The target is a DinB-like domain-containing protein from Bacillales. The site considered here combines a helical surface, rich in aromatic side chains and histidines, with a short stretch of strand and several largely polar loops.

Target sequence: MRDFIFEHLDFVRNQTLNVIRQVSDAEAEMIPEGINNHIKWNAGHIYYTLESFAFVVNGEPAELPEAYQKLFRSGTKPREIEAAWPSMEEIIQHLEGQVRRIEERYAHRLQETVKSPYTTSKGLKLTTVEEFLSFCLYHEGMHFDKIKTILNRVTY

The starting design is a helical minibinder of 92 residues: MSELERQAQELADQIERLAARFREAVARNDPEDALPELIGADLQLLQLEVGDVLAELHGPRDEYARRFKTAGGDEAPPDDIRRLVAEYRAAQ

Predicted starting complex, target first:
């Protein structure tokens, strides 16, 4: 029996993918007035954050291209980055494979205590693999909504 | 009201502490450290809450309420959030 967290991660990821698959590289790099980043940044950041929460926090090997840290980690500013961005196709390929890799690693290890537990400022204790993955459902949802907001602004 | 004002100031204090931790974690530049991402996600939630409290205190069109909500939706860089907190406090 498959654990629900993996079904839920797939569901959320598919919602993101359904939106971004139709976005051109040009549209993905547009930053609307009043917004601090673009669709490509949000897509890469979704990948980067889940990879960090699933693998880095537990000391497991992660698939984080070195360039992605400078482009997509928390705190980066697309307006200040002059490096070449990866294509949306490349980012989408990473996003398409990520949940499967997480499930392959953790299908029987969801209750494992991670190496770097964290308690949020509001007191939510993140201790197990499953708890960190569960938080990323919320995190991706926020960035999914931002992607749709940006897409609406760049289309209309 | 003073209770909403106290809540807004407490959230601002939490943001300042987290931003300081963020800067230290980034300065270490450790690829095996997830702390910048953990703090970034944490800050995103706090800034949204500040925006909600300020909207209740001053109205939904308040400049700071809107800016905190926009920053939270964008996951603004922590230095920008710290600057916004400082601007809010100076305006009080």

All structures and binding outcomes here are computed, and none is measured. Each round changes the reference, meaning the best binder so far, and is judged against it.

## Round 1: Asp74Glu + Pro77Gly

Binder Asp74 contacts target Ile35, Asn36 and Asn37 and forms a salt bridge with Lys146. Binder Pro77 rests against target Gly75 and Lys77.

The variant is predicted to engage the target about as strongly as the reference, which stays. Glu74 only grazes target Asn37, and Gly77 has no stable contact. The contacts do not explain why these losses cost so little.

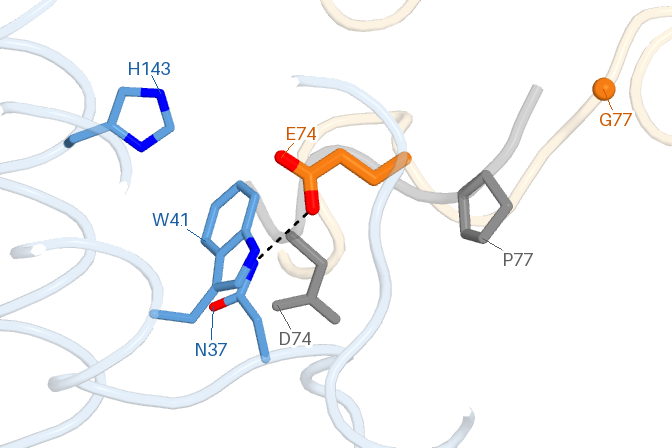
Asp74Glu + Pro77Gly near target Asn37, Trp41 and His143, with old side chains gray, new ones orange and target residues blue. Only one of the repeated predictions is pictured each time, with dashes for its possible hydrogen bonds; only those that persist from model to model count as bonds in the text.

## Round 2: Ala34Ile + Glu37Arg

In binder helix 2, Ala34 touches target Val56 and Val57. Its neighbor Glu37 lies against target Tyr48, Ser52 and Arg73 and hydrogen-bonds to the Ser74 backbone.

Predicted binding is sharply down, and the variant cannot be placed reliably. Isoleucine may crowd a tight spot, or arginine may repel target Arg73.

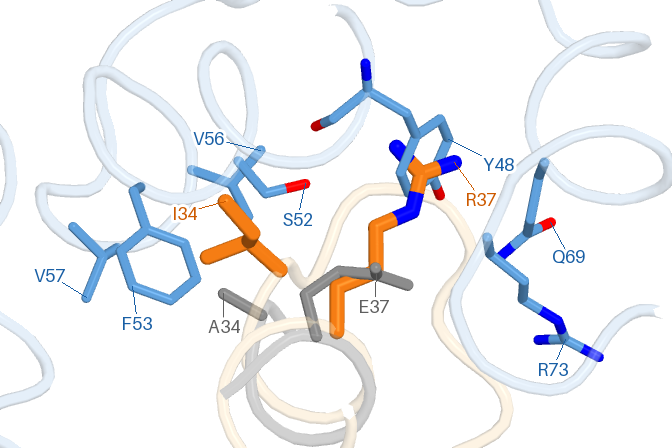
Ala34Ile + Glu37Arg overlaid on the earlier pose, near target Tyr48, Val56, Val57 and Arg73.

## Round 3: Ile39Trp + Glu75Leu

Ile39, in binder helix 2, grazes target Tyr118. Glu75, in a binder loop, hydrogen-bonds to target His45, Ser74 and His143.

The modelled effect on engagement is a large reduction, with no dependable pose. Leucine cannot make those side-chain hydrogen bonds, though the bulky tryptophan may also contribute.

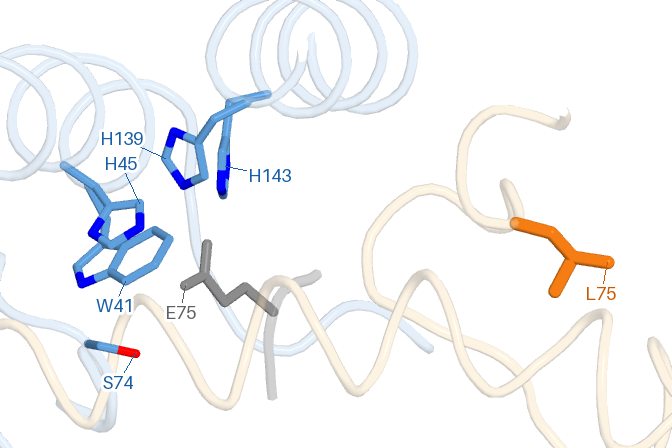
Glu75Leu overlaid on the earlier pose, near target His45, Ser74, His139 and His143.

## Round 4: Leu18Phe + Glu75Phe

Leu18, in binder helix 1, lightly touches target Tyr118 and Ser121, while binder Glu75 bonds to the target's histidines and Ser74.

In the prediction, this looks like a far worse binder than the reference. Phe18 meets target Ser121 and binder Leu38 gains target Val57, but Phe75 finds no lasting partner. The added packing probably cannot replace the lost polar bonds.

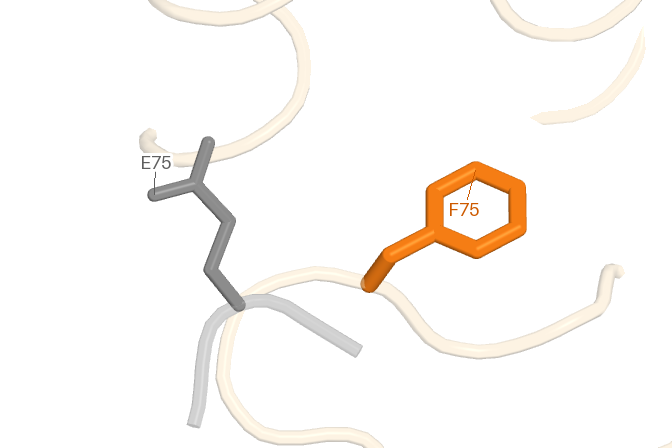
Glu75Phe, with no target residue close enough to be drawn.

## Round 5: Arg21Leu + Asp33Trp

Both binder residues are peripheral: Arg21 in helix 1 brushes target Tyr118, and Asp33 in a loop brushes target Val56.

The variant is predicted to engage far less strongly than the reference, and its placement is uncertain. Such faint contacts do not explain the loss. Replacing two charges with hydrophobic groups may disturb the binder itself.

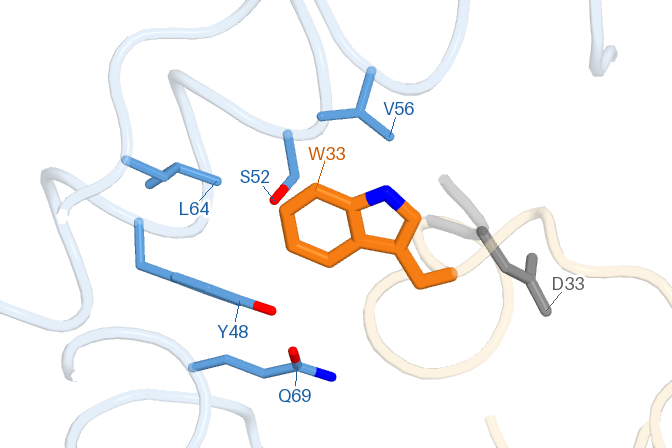
Asp33Trp with target Tyr48, Ser52, Val56, Leu64 and Gln69.

## Round 6: Leu38Val + Asp74Glu

Leu38, in binder helix 2, sits among target Phe53, Tyr118 and Phe132. Asp74, in binder helix 3, holds the target's Asn36 loop and Lys146.

Computed binding is up, and this variant becomes the reference. Val38 keeps target Phe53 and Tyr118 but leaves Phe132. Glu74 loses the salt bridge, keeps the loop contacts and adds a hydrogen bond to target Asn36. Its longer reach may help, but the same change brought no gain alongside Pro77Gly, so neither change earns sole credit.

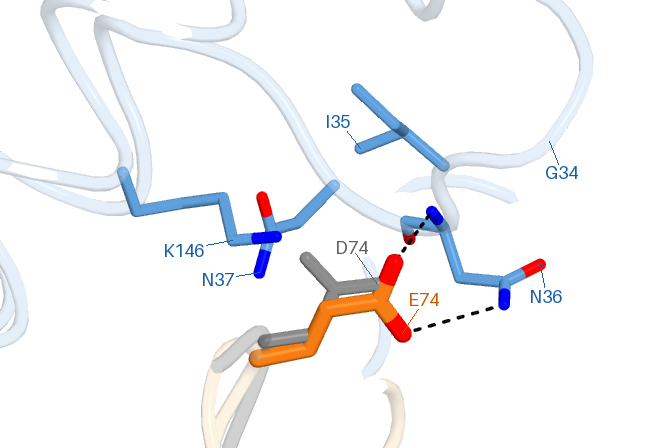
Asp74Glu with target Ile35, Asn36, Asn37 and Lys146.

## Round 7: Pro31Arg + Asp33Phe

Both binder loop residues make only glancing contact with target Val56.

The predicted effect is greatly reduced engagement. Arg31 hydrogen-bonds to target Gln69, and Phe33 reaches target Lys115 and Ser116. However, binder Glu37 trades its bond to the target Ser74 backbone for one to Tyr48, and binder Gln44 loses its bond to target His143. The altered loop may pull helix 2 out of position.

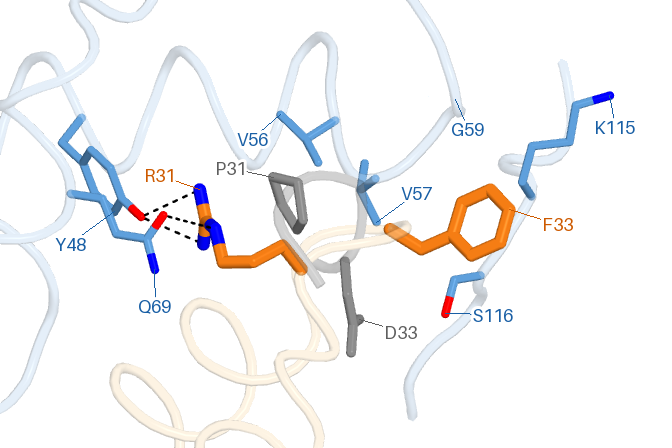
Pro31Arg + Asp33Phe with target Val56, Gln69, Lys115 and Ser116.

## Round 8: Glu75Gln

In the reference, binder Glu75 hydrogen-bonds to target His45, Ser74, His139 and His143. Glutamine has a similar shape without the charge.

As modelled, the variant looks like a worse binder. Gln75 makes no persistent contact, and binder Glu49 and Glu74 lose contacts too. In this background, the charge seems to help seat the loop.

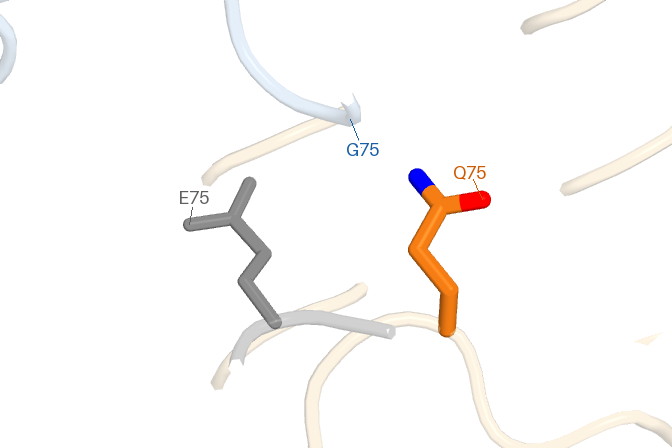
Glu75Gln beside target Gly75.

## Round 9: Phe22Tyr + Glu75Arg

Phe22, in binder helix 1, leans on target Ser74, which binder Glu75 also holds along with the histidines.

The variant is expected to engage less strongly than the reference. Tyr22 bonds to the target Ser74 backbone, while Arg75 lies against target Trp41 without the histidine bonds. Arginine's length and positive charge probably suit that cluster poorly, although the two changes are not separated.

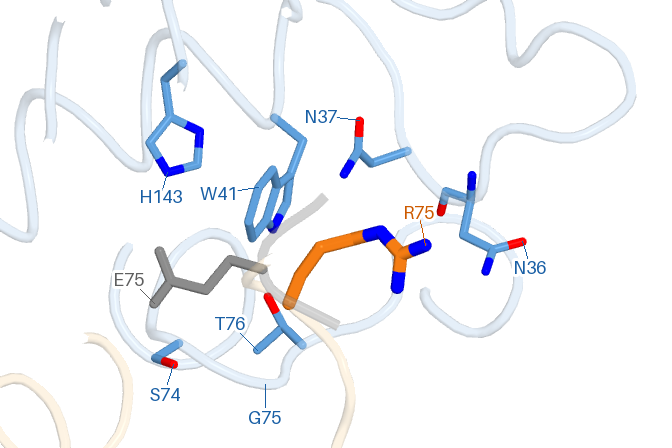
Glu75Arg with target Trp41, Ser74 and His143.

## Round 10: Leu46Lys + Asp80Ile

Leu46, in binder helix 2, contacts target Ser121 and Lys122. Asp80, in binder helix 4, forms a salt bridge with target Lys77.

Predicted binding is down. Lys46 scarcely reaches the old partners, Ile80 has none, and binder Glu75 loses its bonds to target His139 and His143. Repulsion from target Lys122 and the missing salt bridge are both plausible causes.

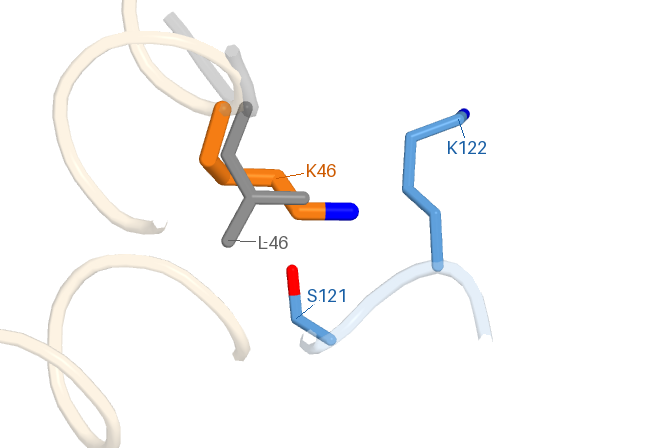
Leu46Lys beside target Ser121 and Lys122.

## Round 11: Asp33Glu

Binder Asp33, which just skims target Val56, gains one methylene group and keeps its charge.

The computed effect is a large drop in engagement, with no trustworthy pose. Target contacts do not account for this. Aspartate often caps the start of a helix, so it may be organizing the entry into helix 2.

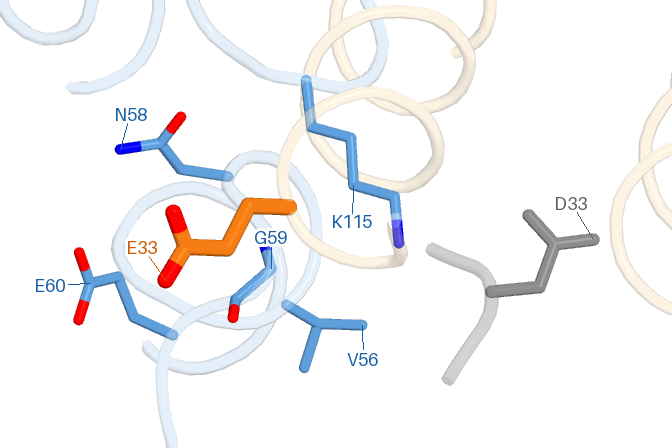
Asp33Glu overlaid on the earlier pose, near target Val56, Glu60 and Lys115.

## Round 12: Arg61Glu + Glu75Gln

Arg61, in a binder loop, has no regular target contact. Binder Glu75 bonds to target Ser74 and the histidine cluster.

The variant looks like a better binder in the prediction and becomes the reference. Gln75 touches target Trp41 and His45, hydrogen-bonds to Ser74 and His139, and pairs backbone to backbone with target Gly75. Binder Asn29 gains bonds to target Gln69 and Arg73.

Glu75Gln alone fared worse against the same reference, so Arg61Glu makes the difference, perhaps through overall charge or the binder's conformation. Whether it would help alone is untested.

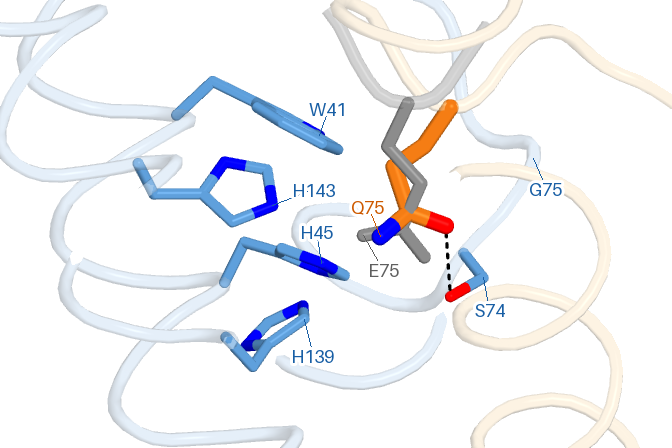
Glu75Gln with target Trp41, His45, Ser74, Gly75 and His139.

## Round 13: Thr70Asp + Ala76Gly

Thr70, in binder helix 3, has no lasting target partner, and binder loop residue Ala76 brushes target Gly75.

The variant is predicted to engage about as strongly as the reference and is not kept. Both new residues touch the target only lightly. Gains at target Gln69 and Arg73 may offset losses at Val57, Ser74 and Tyr118.

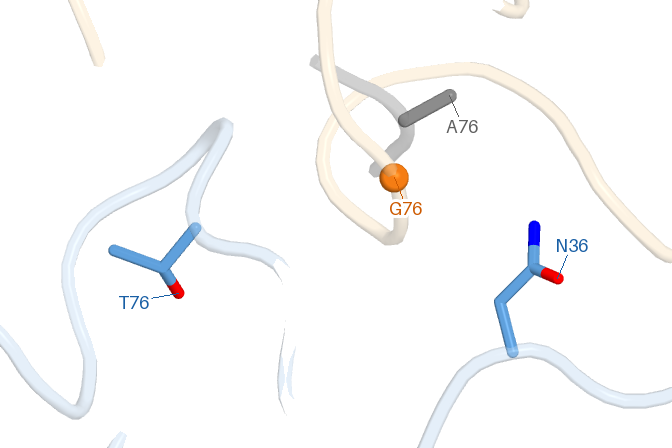
Ala76Gly near target Asn36 and Thr76.

## Round 14: Val50Leu

Val50 lies in binder helix 2 and makes no consistent target contact.

Modelled binding is up, and the change is carried forward. Leu50 also stays off the target, so the contacts offer no explanation. Leucine favors helices more than the beta-branched valine does, and may steady this one.

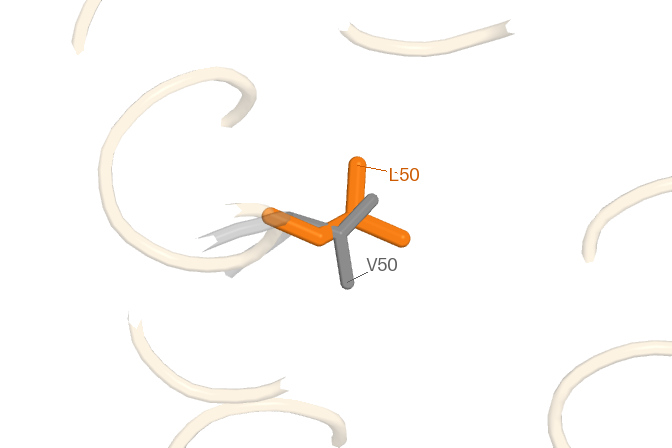
Val50Leu, with no target residue near enough to be drawn.

## Round 15: Asp42Glu + Leu48Phe

In binder helix 2, Asp42 hydrogen-bonds to target Tyr118 and Ser121 and touches Thr120. Binder Leu48 grazes target Met142.

The predicted effect is reduced engagement. Phe48 settles against target Met142, and Glu42 keeps the hydrogen bonds but loses its packing with target Tyr118. Binder Gln14 and Leu46 lose contacts with target Ser121. Either larger side chain could be nudging the binder away from that loop.

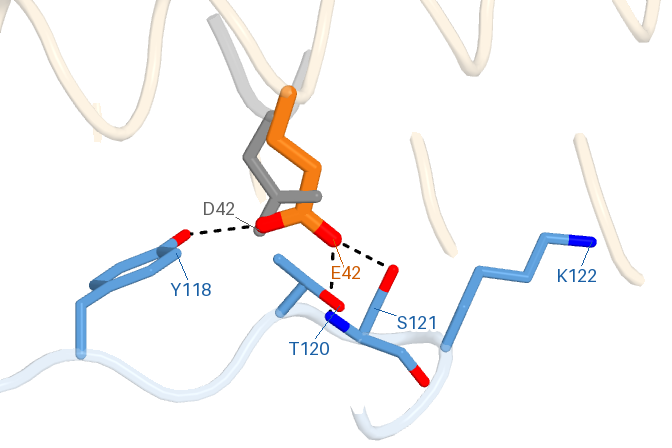
Asp42Glu with target Tyr118, Thr120, Ser121 and Lys122.

## Round 16: Gln44Val

Gln44, in binder helix 2, rests on target Met142 and hydrogen-bonds to His143.

As computed, the variant looks like a worse binder than the reference. Val44 still meets target Met142 but cannot make the hydrogen bond, and binder Gln75 loses its bonds to target Ser74 and Gly75. Gln44 probably supports this neighboring polar network.

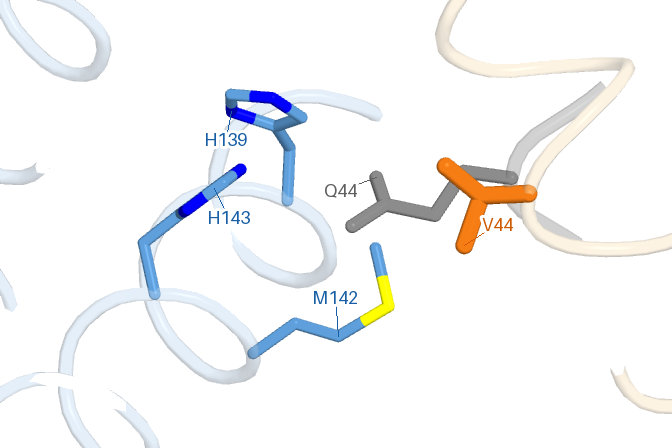
Gln44Val with target His139, Met142 and His143.

## What the target wants

The best design comes from round 14 and carries Leu38Val + Val50Leu + Arg61Glu + Asp74Glu + Glu75Gln. It is predicted to bind far better than the start, with a confidently modelled interface.

Final sequence: MSELERQAQELADQIERLAARFREAVARNDPEDALPEVIGADLQLLQLELGDVLAELHGPEDEYARRFKTAGGEQAPPDDIRRLVAEYRAAQ

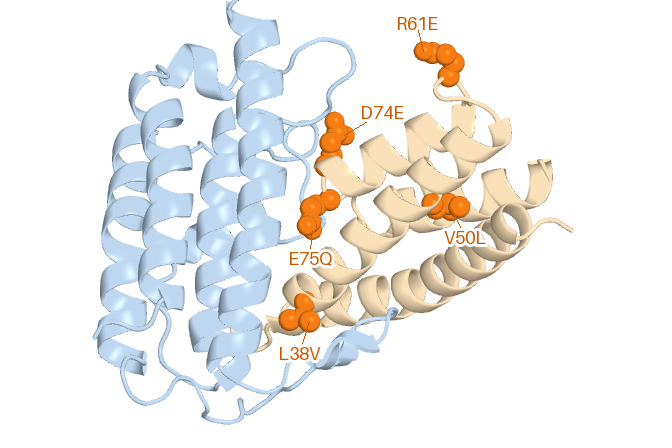
The final complex, with the target pale blue, the binder pale orange and side chains that differ from the start as orange spheres.

The predictions favor a binder whose helix 2 lays modest hydrophobic side chains across the site: Ala34 on target Val56 and Val57, Val38 on target Phe53 and Tyr118, and Ala41 and Leu45 on target Phe135. Polar binder residues flank this strip, with Glu37 at target Arg73, the short Asp42 at target Tyr118 and Ser121, and Gln44 at target His143. Binder Glu49 and Asp80 supply acids for target Lys122 and Lys77, and binder Glu74 bonds to target Asn36.

At binder position 75, the predictions favor a hydrogen-bonding partner for the target histidines: glutamate, or glutamine when Glu61 accompanies it. Away from direct contact, they favor leucine at 50 and keeping aspartate at 33. They argue against valine at 44 and, less certainly because the changes came in pairs, against hydrophobic residues at 75 and positive charges at 37, 46 or 75.